The target was the acid stress chaperone HdeB from Hyphomicrobiales.

Target sequence: MKKTLSVVLLAITCLSSLPVKAQQLDLSTVTCKDFVTSDKDTIGLIMMWLVGFYAAQDAKPIVDFDKMKENGGKLGEYCGKNPSHSLITAADDVLK

Starting minibinder sequence: SEHMRELARTEKLFQRFVQTRGEDARLEFLDSLESLIRRLGNERFLSMFLDFRAEVEAAGELSEEIIMFDMLFIAYMFGLIRRYLQ

Modelled complex:
Amino acid sequence: MKKTLSVVLLAITCLSSLPVKAQQLDLSTVTCKDFVTSDKDTIGLIMMWLVGFYAAQDAKPIVDFDKMKENGGKLGEYCGKNPSHSLITAADDVLK
Amino acid sequence: SEHMRELARTEKLFQRFVQTRGEDARLEFLDSLESLIRRLGNERFLSMFLDFRAEVEAAGELSEEIIMFDMLFIAYMFGLIRRYLQ
């Protein structure tokens, strides 16, 4: 079997429904309020997009999930205080 | 730019695939993303994508099993490509 079965089964049980809003990857339309009110799956997709966007151009596709969790916390704190700001403005402030 | 148009088109195809979960939508999306990456001329992005596509195609008809981890990888790729085009 070419797939990691245990990982895939966990993904299925955790991700049985994704909201339509989570499928939009145009961050120019995402506000801080949108980010903090999103479900965990949507926040995860947004965080992965941000990890790719701020990655070094020659970076390997290696994700430090502890760092991602820390950065998500910082972004969530900023966005709680600034709900009308765009997510990109928040990310430029917090993740640079 | 033409690459930004291709990116926007590919993002729409991804949204359609996620909503419909049909094999035709999946292939259309993957073909569009591959075509875009090849036109970018970035060999690291292409190597990453081709490895990913081989894993997805080896999984076959178990599309539910590619749900979140595959979607997370695709989100990561979209972030990389958007930055590259900046």
């Amino acid at each position: 079997m070419k797939k990691t079965l245990s990982v895939v089964l966990l993904a299925i049980t955790c991700l049985s429904s994704l909201p339509v809003k989570a499928q939009q990857l145009d961050l120019s339309t995402v506000t801080c309020k949108d980010f903090v009110t999103s479900d965990k799956d949507t926040i995860g997709l947004i965080m992965m997009w941000l990890v790719g966007f701020y990655a070094a151009q020659d970076a390997k596709p290696i994700v430090d999930f502890d760092k991602m969790k820390e950065n998500g916390g910082k972004l969530g704190e900023y966005c709680g205080k600034n709900p009308s700001h765009s997510l990109i403005t928040a990310a430029d402030d917090v993740l640079k | 730019s033409e690459h930004m148009r291709e990116l926007a088109r590919t993002e729409k195809l991804f949204q359609r695939f996620v909503q419909t979960r049909g094999e035709d939508a999946r292939l259309e999306f993957l073909d569009s993303l591959e075509s875009l990456i090849r036109r970018l001329g970035n060999e690291r992005f292409l190597s990453m994508f081709l490895d990913f596509r081989a894993e997805v195609e080896a999984a076959g008809e178990l599309s539910e099993e590619i749900i979140m981890f595959d979607m997370l990888f695709i989100a990561y790729m979209f972030g990389l490509i958007r930055r590259y085009l900046q």

All structures and binding effects described here were predicted by computation, and none was measured.

## Design 1: position 69

Mutating binder phenylalanine 69 to aspartate, in helix 4, gave a design that ranked better than the start and became the current lead. Phe69 had rested against target Val7, whereas Asp69 had no stable partner. The binder shifted, and its Ile67 left target Leu15. These losses did not explain the improvement.

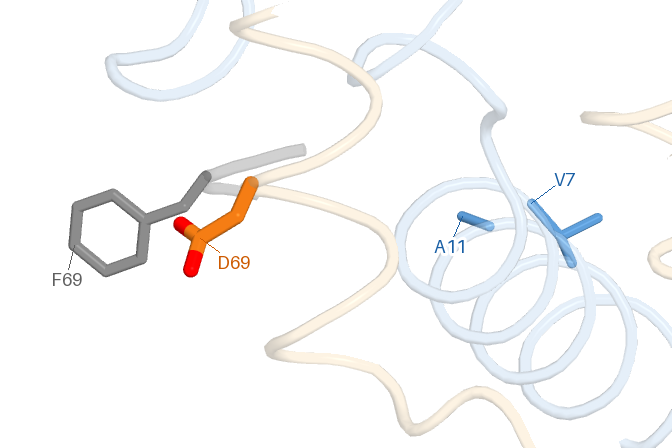
Phenylalanine 69 to aspartate beside target Val7 and Ala11, with the old side chain gray, the new one orange and target residues blue. Only one of the repeated predictions is pictured each time, with dashes for its possible hydrogen bonds; a bond that most other predictions lack is treated as absent in the text.

## Design 2: positions 52 and 83

Phenylalanine 52 to valine and arginine 83 to glycine were together predicted to stabilize the complex, and both were kept. Position 52, in helix 3, had no lasting target contact in either form. In helix 4, Arg83 had leaned on target Phe53, while Gly83 only grazed Phe53 and Ala56. The binder shifted, trading some contacts and bringing its Tyr76 against target Met68. Removing a long side chain may have let the helix settle, but neither mutation was tested alone.

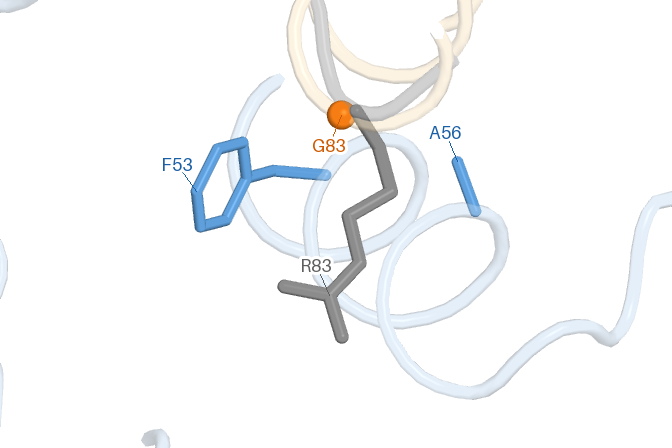
Arginine 83 to glycine near target Phe53 and Ala56, with the old binder superposed on the new pose.

## Design 3: position 7

With leucine 7 to tyrosine in helix 1, the design ranked better and took over as the current lead. Leu7 had made no consistent contact, but the longer, hydroxyl-bearing tyrosine hydrogen-bonded to target Trp49. An accompanying shift brought binder Asp69 and Leu72 against target Phe65 and gave Asp69 a salt bridge to target Lys69. Both the hydrogen bond and the reseating plausibly helped.

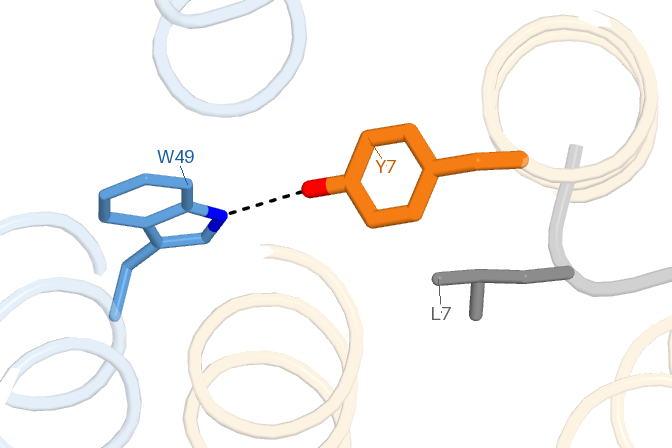
Leucine 7 to tyrosine, shown with target Trp49.

## Design 4: position 15

Glutamine 15 to arginine, also in helix 1, ranked far worse than the current lead. Gln15 had touched target Leu10, and arginine found no replacement. As the binder moved, its Asp69 and Phe73 lost target Phe65, and the salt bridge broke. A long, positive side chain may have been a poor fit beside this hydrophobic stretch of the target.

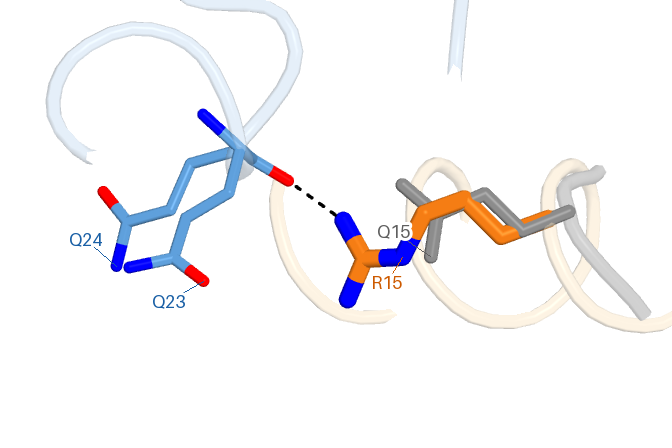
Glutamine 15 to arginine near target Gln23 and Gln24, with the old binder overlaid on the new pose.

## Design 5: position 65

Changing glutamate 65 to aspartate in helix 4 left the ranking essentially unchanged and was not carried forward. Neither acid engaged the target steadily, which probably made the shortening harmless. Binder Arg44 picked up target Val63 without evident benefit.

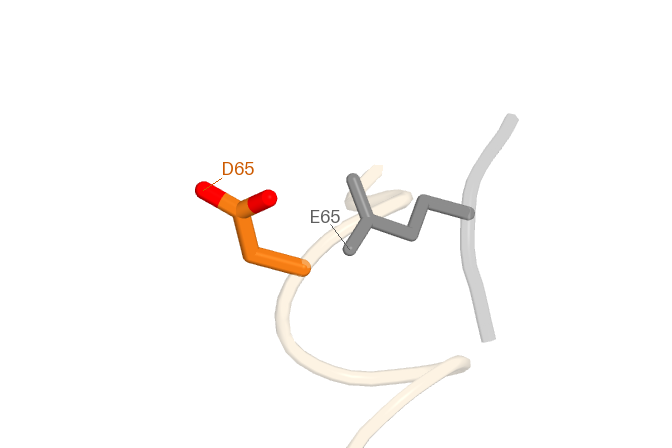
Glutamate 65 to aspartate, with the old binder overlaid on the new pose and no target residue near enough to draw.

## Design 6: positions 12 and 73

Lysine 12 to leucine with phenylalanine 73 to tryptophan was predicted to destabilize the complex. Position 12, in helix 1, stayed out of contact. In helix 4, Phe73 had lain against target Phe65 and Met68, while Trp73 met target Met48, Val63 and Phe65. The binder shifted and gained other contacts, but its Asp69 and Leu72 left Phe65 and the salt bridge disappeared. The larger ring may have crowded this hydrophobic patch.

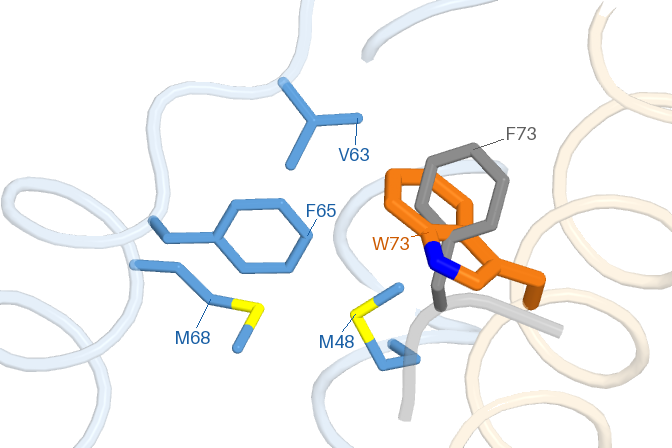
Phenylalanine 73 to tryptophan among target Met48, Val63, Phe65 and Met68.

## Design 7: positions 4 and 76

Combining methionine 4 to threonine with tyrosine 76 to leucine ranked far worse. Position 4, in helix 1, had no regular partner before or after. Tyr76, in helix 4, had nestled among target Met48, Val51, Gly52, Ala55 and Met68 and hydrogen-bonded to the backbone of target Ile62. The binder now adopted a different pose, with Leu76 against target Phe35, Val36 and Gly76. Losing both ring and hydroxyl probably removed an anchor.

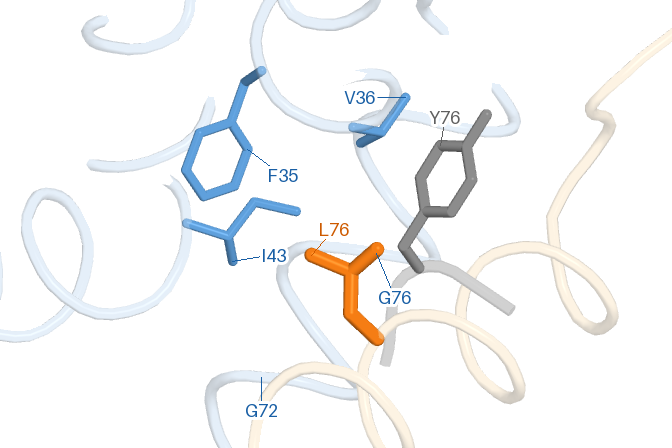
Tyrosine 76 to leucine near target Phe35, Val36 and Gly76, with the old binder superposed on the new pose.

## Design 8: positions 45 and 73

The pairing of phenylalanine 45 to valine and phenylalanine 73 to leucine ranked better and became the current lead. In helix 3, position 45 exchanged a glancing contact with target Pro61 for one with Val63. Leu73 kept both of phenylalanine's partners, target Phe65 and Met68. Binder Gln15, Arg44 and Met48 gained target Ala22, Val63 and Met68, respectively, although the Asp69 salt bridge was lost. Smaller hydrophobic side chains may have allowed a closer fit, but their contributions could not be separated.

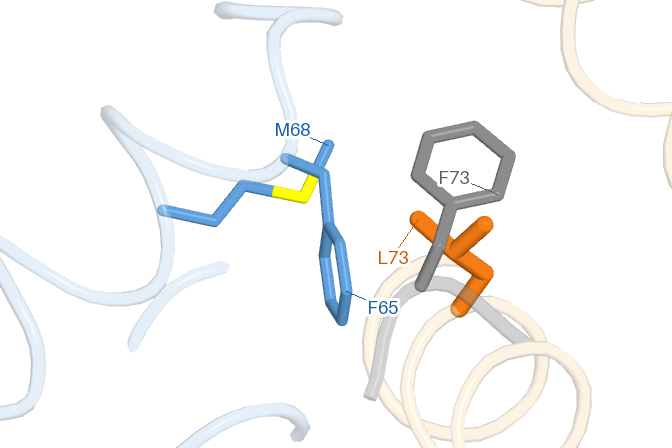
Phenylalanine 73 to leucine beside target Phe65 and Met68.

## Design 9: positions 11 and 69

Glutamate 11 to aspartate plus aspartate 69 to glutamate was predicted to destabilize the complex greatly. Glu11, in helix 1, had brushed target Val7, Val8 and Trp49, and Asp69 had touched target Phe65. Neither replacement held a contact. Helix 1 moved onto target Leu45, and the contacts gained in design 8 vanished. Since both charges were preserved, side-chain length apparently mattered at one or both sites.

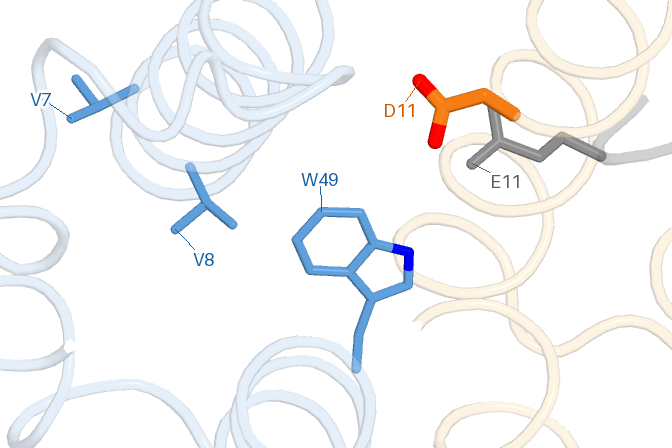
Glutamate 11 to aspartate with target Val7, Val8 and Trp49.

## Design 10: positions 14 and 84

A design carrying phenylalanine 14 to tyrosine and tyrosine 84 to arginine ranked about level with the current lead, which was retained. Position 14, in helix 1, remained without a stable partner. In helix 4, Arg84 kept tyrosine's contact with target Ala56 and added hydrogen bonds to the backbone of target Ala56 and Asp58. Binder Met68 lost target Leu45, perhaps offsetting any gain.

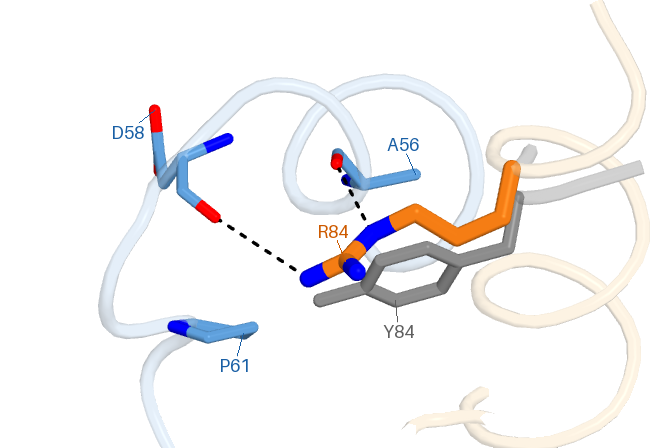
Tyrosine 84 to arginine near target Ala56, Asp58 and Pro61.

## Design 11: position 19

Glutamine 19 to glutamate, in helix 1, made little predicted difference and was not kept. Its hydrogen bond moved from the backbone of target Val20 to that of Ala22. Binder Gln15 also bonded to that Ala22 backbone, and binder Val18 reached target Val20. However, binder Glu64 came near target Asp41, and repulsion between these acids may have cancelled the additions.

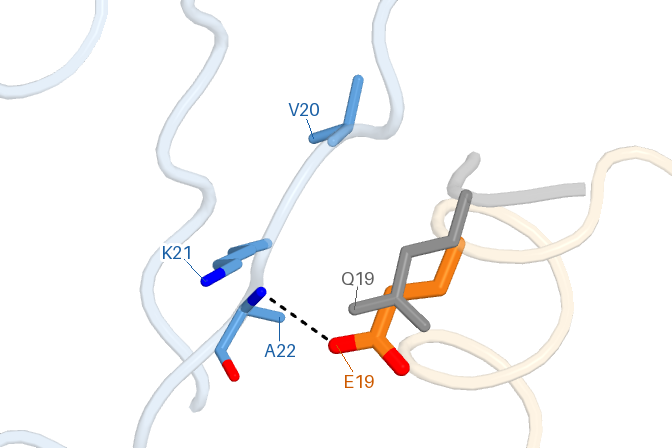
Glutamine 19 to glutamate alongside target Val20, Lys21 and Ala22.

## Design 12: positions 11 and 84

Together, glutamate 11 to lysine and tyrosine 84 to phenylalanine ranked far worse. Lys11 lay against target Ser16 instead of skimming Val7, Val8 and Trp49, while Phe84 still met target Ala56. The binder shifted and again shed the contacts gained in design 8. The charge reversal seemed the likelier cause, though it was not isolated.

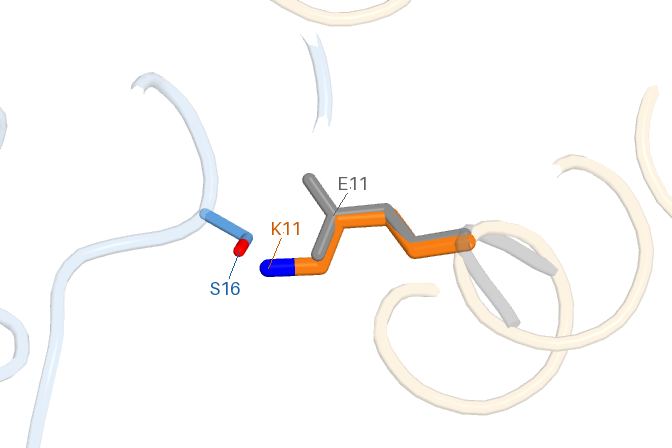
Glutamate 11 to lysine near target Ser16, with the old binder overlaid on the new pose.

## Design 13: position 76

On its own, tyrosine 76 to glutamate ranked far worse, and the binder could no longer be placed reliably on the target. Tyr76 had filled a site formed by target Val51, Gly52, Ala55, Ile62 and Met68 while bonding to the Ile62 backbone. A charged carboxylate would be costly to bury in such nonpolar surroundings, a likely reason for the result.

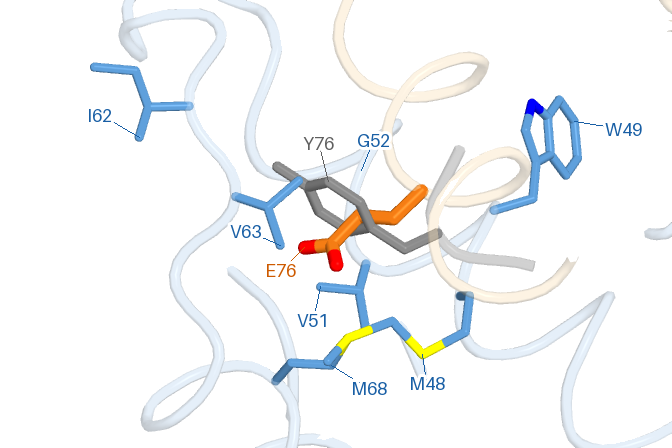
Tyrosine 76 to glutamate with target residues including Val51, Gly52, Ile62 and Met68.

## Design 14: positions 73 and 76

Reverting leucine 73 to phenylalanine while mutating tyrosine 76 to tryptophan was predicted to destabilize the complex. Position 73 kept target Phe65 and Met68. Trp76 contacted target Met48, Val51, Gly52 and Met68, but lost Ala55 and Ile62, including the backbone hydrogen bond. Binder Met48 also parted from target Met68. Tryptophan appeared to be only a partial substitute for tyrosine, although the reversion may have contributed.

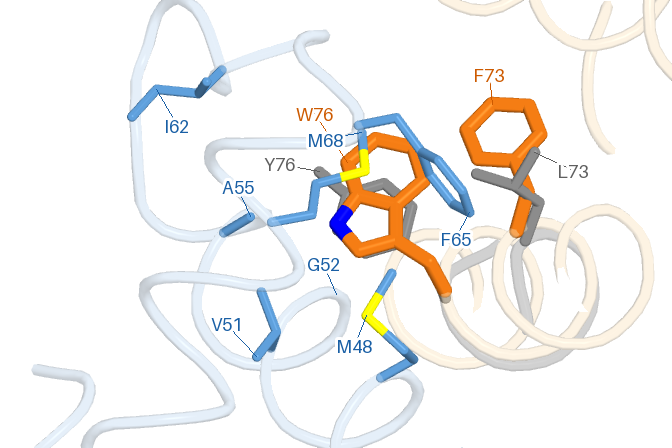
Tyrosine 76 to tryptophan and leucine 73 to phenylalanine, with target residues including Val51, Ile62, Phe65 and Met68.

## Design 15: positions 19 and 63

The ranking hardly moved with glutamine 19 to glutamate and serine 63 to threonine, so the current lead stood. This time position 19 lost its hydrogen bond to the backbone of target Val20 without finding another, suggesting that the bond was dispensable. Position 63, in a binder loop, had no persistent contact in either form.

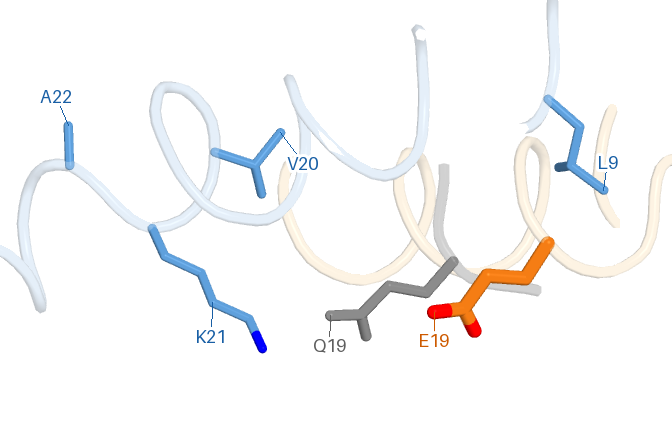
Glutamine 19 to glutamate with target Leu9, Val20, Lys21 and Ala22.

## Design 16: positions 48 and 84

Methionine 48 to glutamate combined with tyrosine 84 to tryptophan ranked worse. In helix 3, binder Met48 had covered target Val63 and Met68, and glutamate engaged neither, probably because a charge suited that greasy surface poorly. Trp84 retained only a faint contact with target Ala56. Binder Arg44 also lost target Val63, and binder Tyr76 no longer packed against target Ile62. Either mutation could have been responsible.

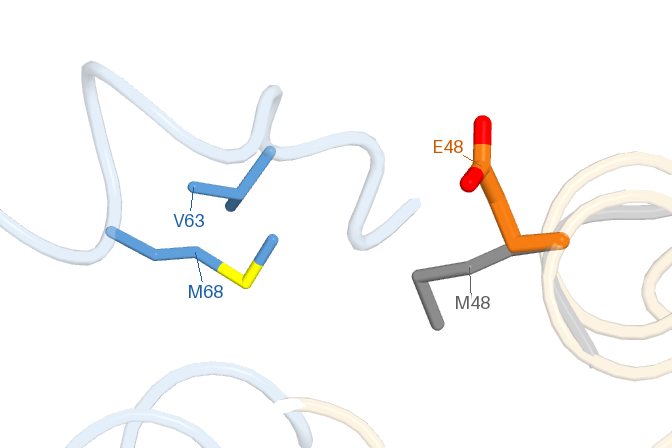
Methionine 48 to glutamate beside target Val63 and Met68.

## Design 17: position 82

Arginine 82 to histidine, in helix 4, was predicted to destabilize the complex substantially. Histidine still touched both of arginine's partners, target Trp49 and Phe53, but the binder shifted. Its Phe14 moved onto target Leu45 and Trp49, and the contacts gained in design 8 were lost. Arginine's reach and flat, cationic tip may have suited the two aromatic rings better.

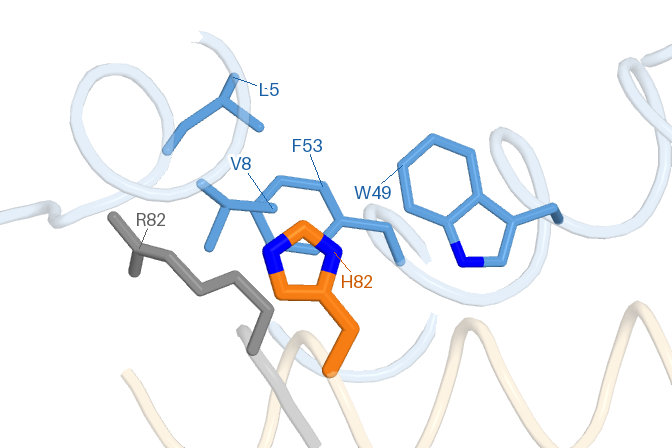
Arginine 82 to histidine with target Leu5, Val8, Trp49 and Phe53.

## Design 18: positions 15 and 86

Glutamine 15 to methionine and glutamine 86 to asparagine jointly ranked about the same as the current lead and were not adopted. Position 15 traded target Ala22 for Leu9 and Leu10, reasonable partners for a flexible, nonpolar side chain. At the binder's C-terminus, Asn86 preserved the contact with target Phe53.

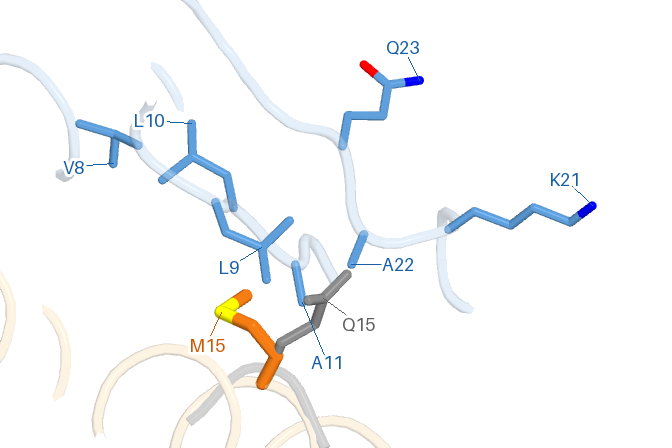
Glutamine 15 to methionine with target residues including Leu9, Leu10 and Ala22.

## Design 19: positions 67 and 83

With isoleucine 67 to tryptophan and glycine 83 to asparagine, both in helix 4, the design ranked far worse. Neither residue at 67 held a target contact. Where Gly83 had made only light contact, Asn83 pressed on target Phe53 and hydrogen-bonded to its backbone and to target Gln57. Yet the binder shifted, its Gln15 leaving target Ala22 and its Arg44 and Met48 leaving target Val63. As in design 2, a side chain at 83 may have hindered seating, though both comparisons involved a second mutation.

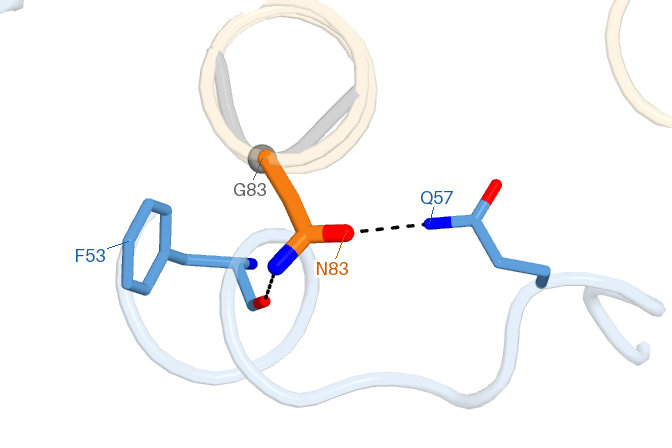
Glycine 83 to asparagine near target Phe53 and Gln57, with the old binder superposed on the new pose.

## The final design and what the predictions favored

Design 8 was the best overall, ranking far better than the start with a confidently predicted interface. It carried leucine 7 to tyrosine, phenylalanine 45 to valine, phenylalanine 52 to valine, phenylalanine 69 to aspartate, phenylalanine 73 to leucine and arginine 83 to glycine.

Final sequence: SEHMREYARTEKLFQRFVQTRGEDARLEFLDSLESLIRRLGNERVLSMFLDVRAEVEAAGELSEEIIMDDMLLIAYMFGLIRGYLQ

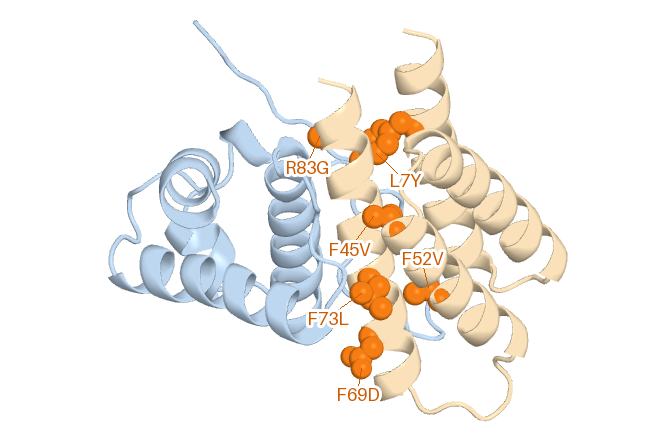
The whole final complex, with the target pale blue, the binder pale orange and side chains that differ from the start as orange spheres.

The predictions favored a largely hydrophobic interface carried by binder helix 4. At its center, Tyr76 supplied both a ring for the site around target Val51 and Gly52 and a hydrogen bond to the target Ile62 backbone, flanked by binder Leu72 and Leu80. Single mutations supported a long, cationic Arg82 against target Trp49 and Phe53, a hydrogen-bonding Tyr7, and aspartate over phenylalanine at binder position 69. Paired mutations pointed less firmly to modest hydrophobic residues at binder positions 45 and 73, methionine at 48, glutamate at 11 and glycine at 83.

The changes to avoid in the binder were replacement of Tyr76, histidine at 82 and arginine at 15, and more tentatively an acid at 48 or added bulk at 73 or 83. Extra hydrogen bonds at the edges did not reliably help, and the predictions generally favored keeping helices 3 and 4 seated against target Val63, Phe65 and Met68.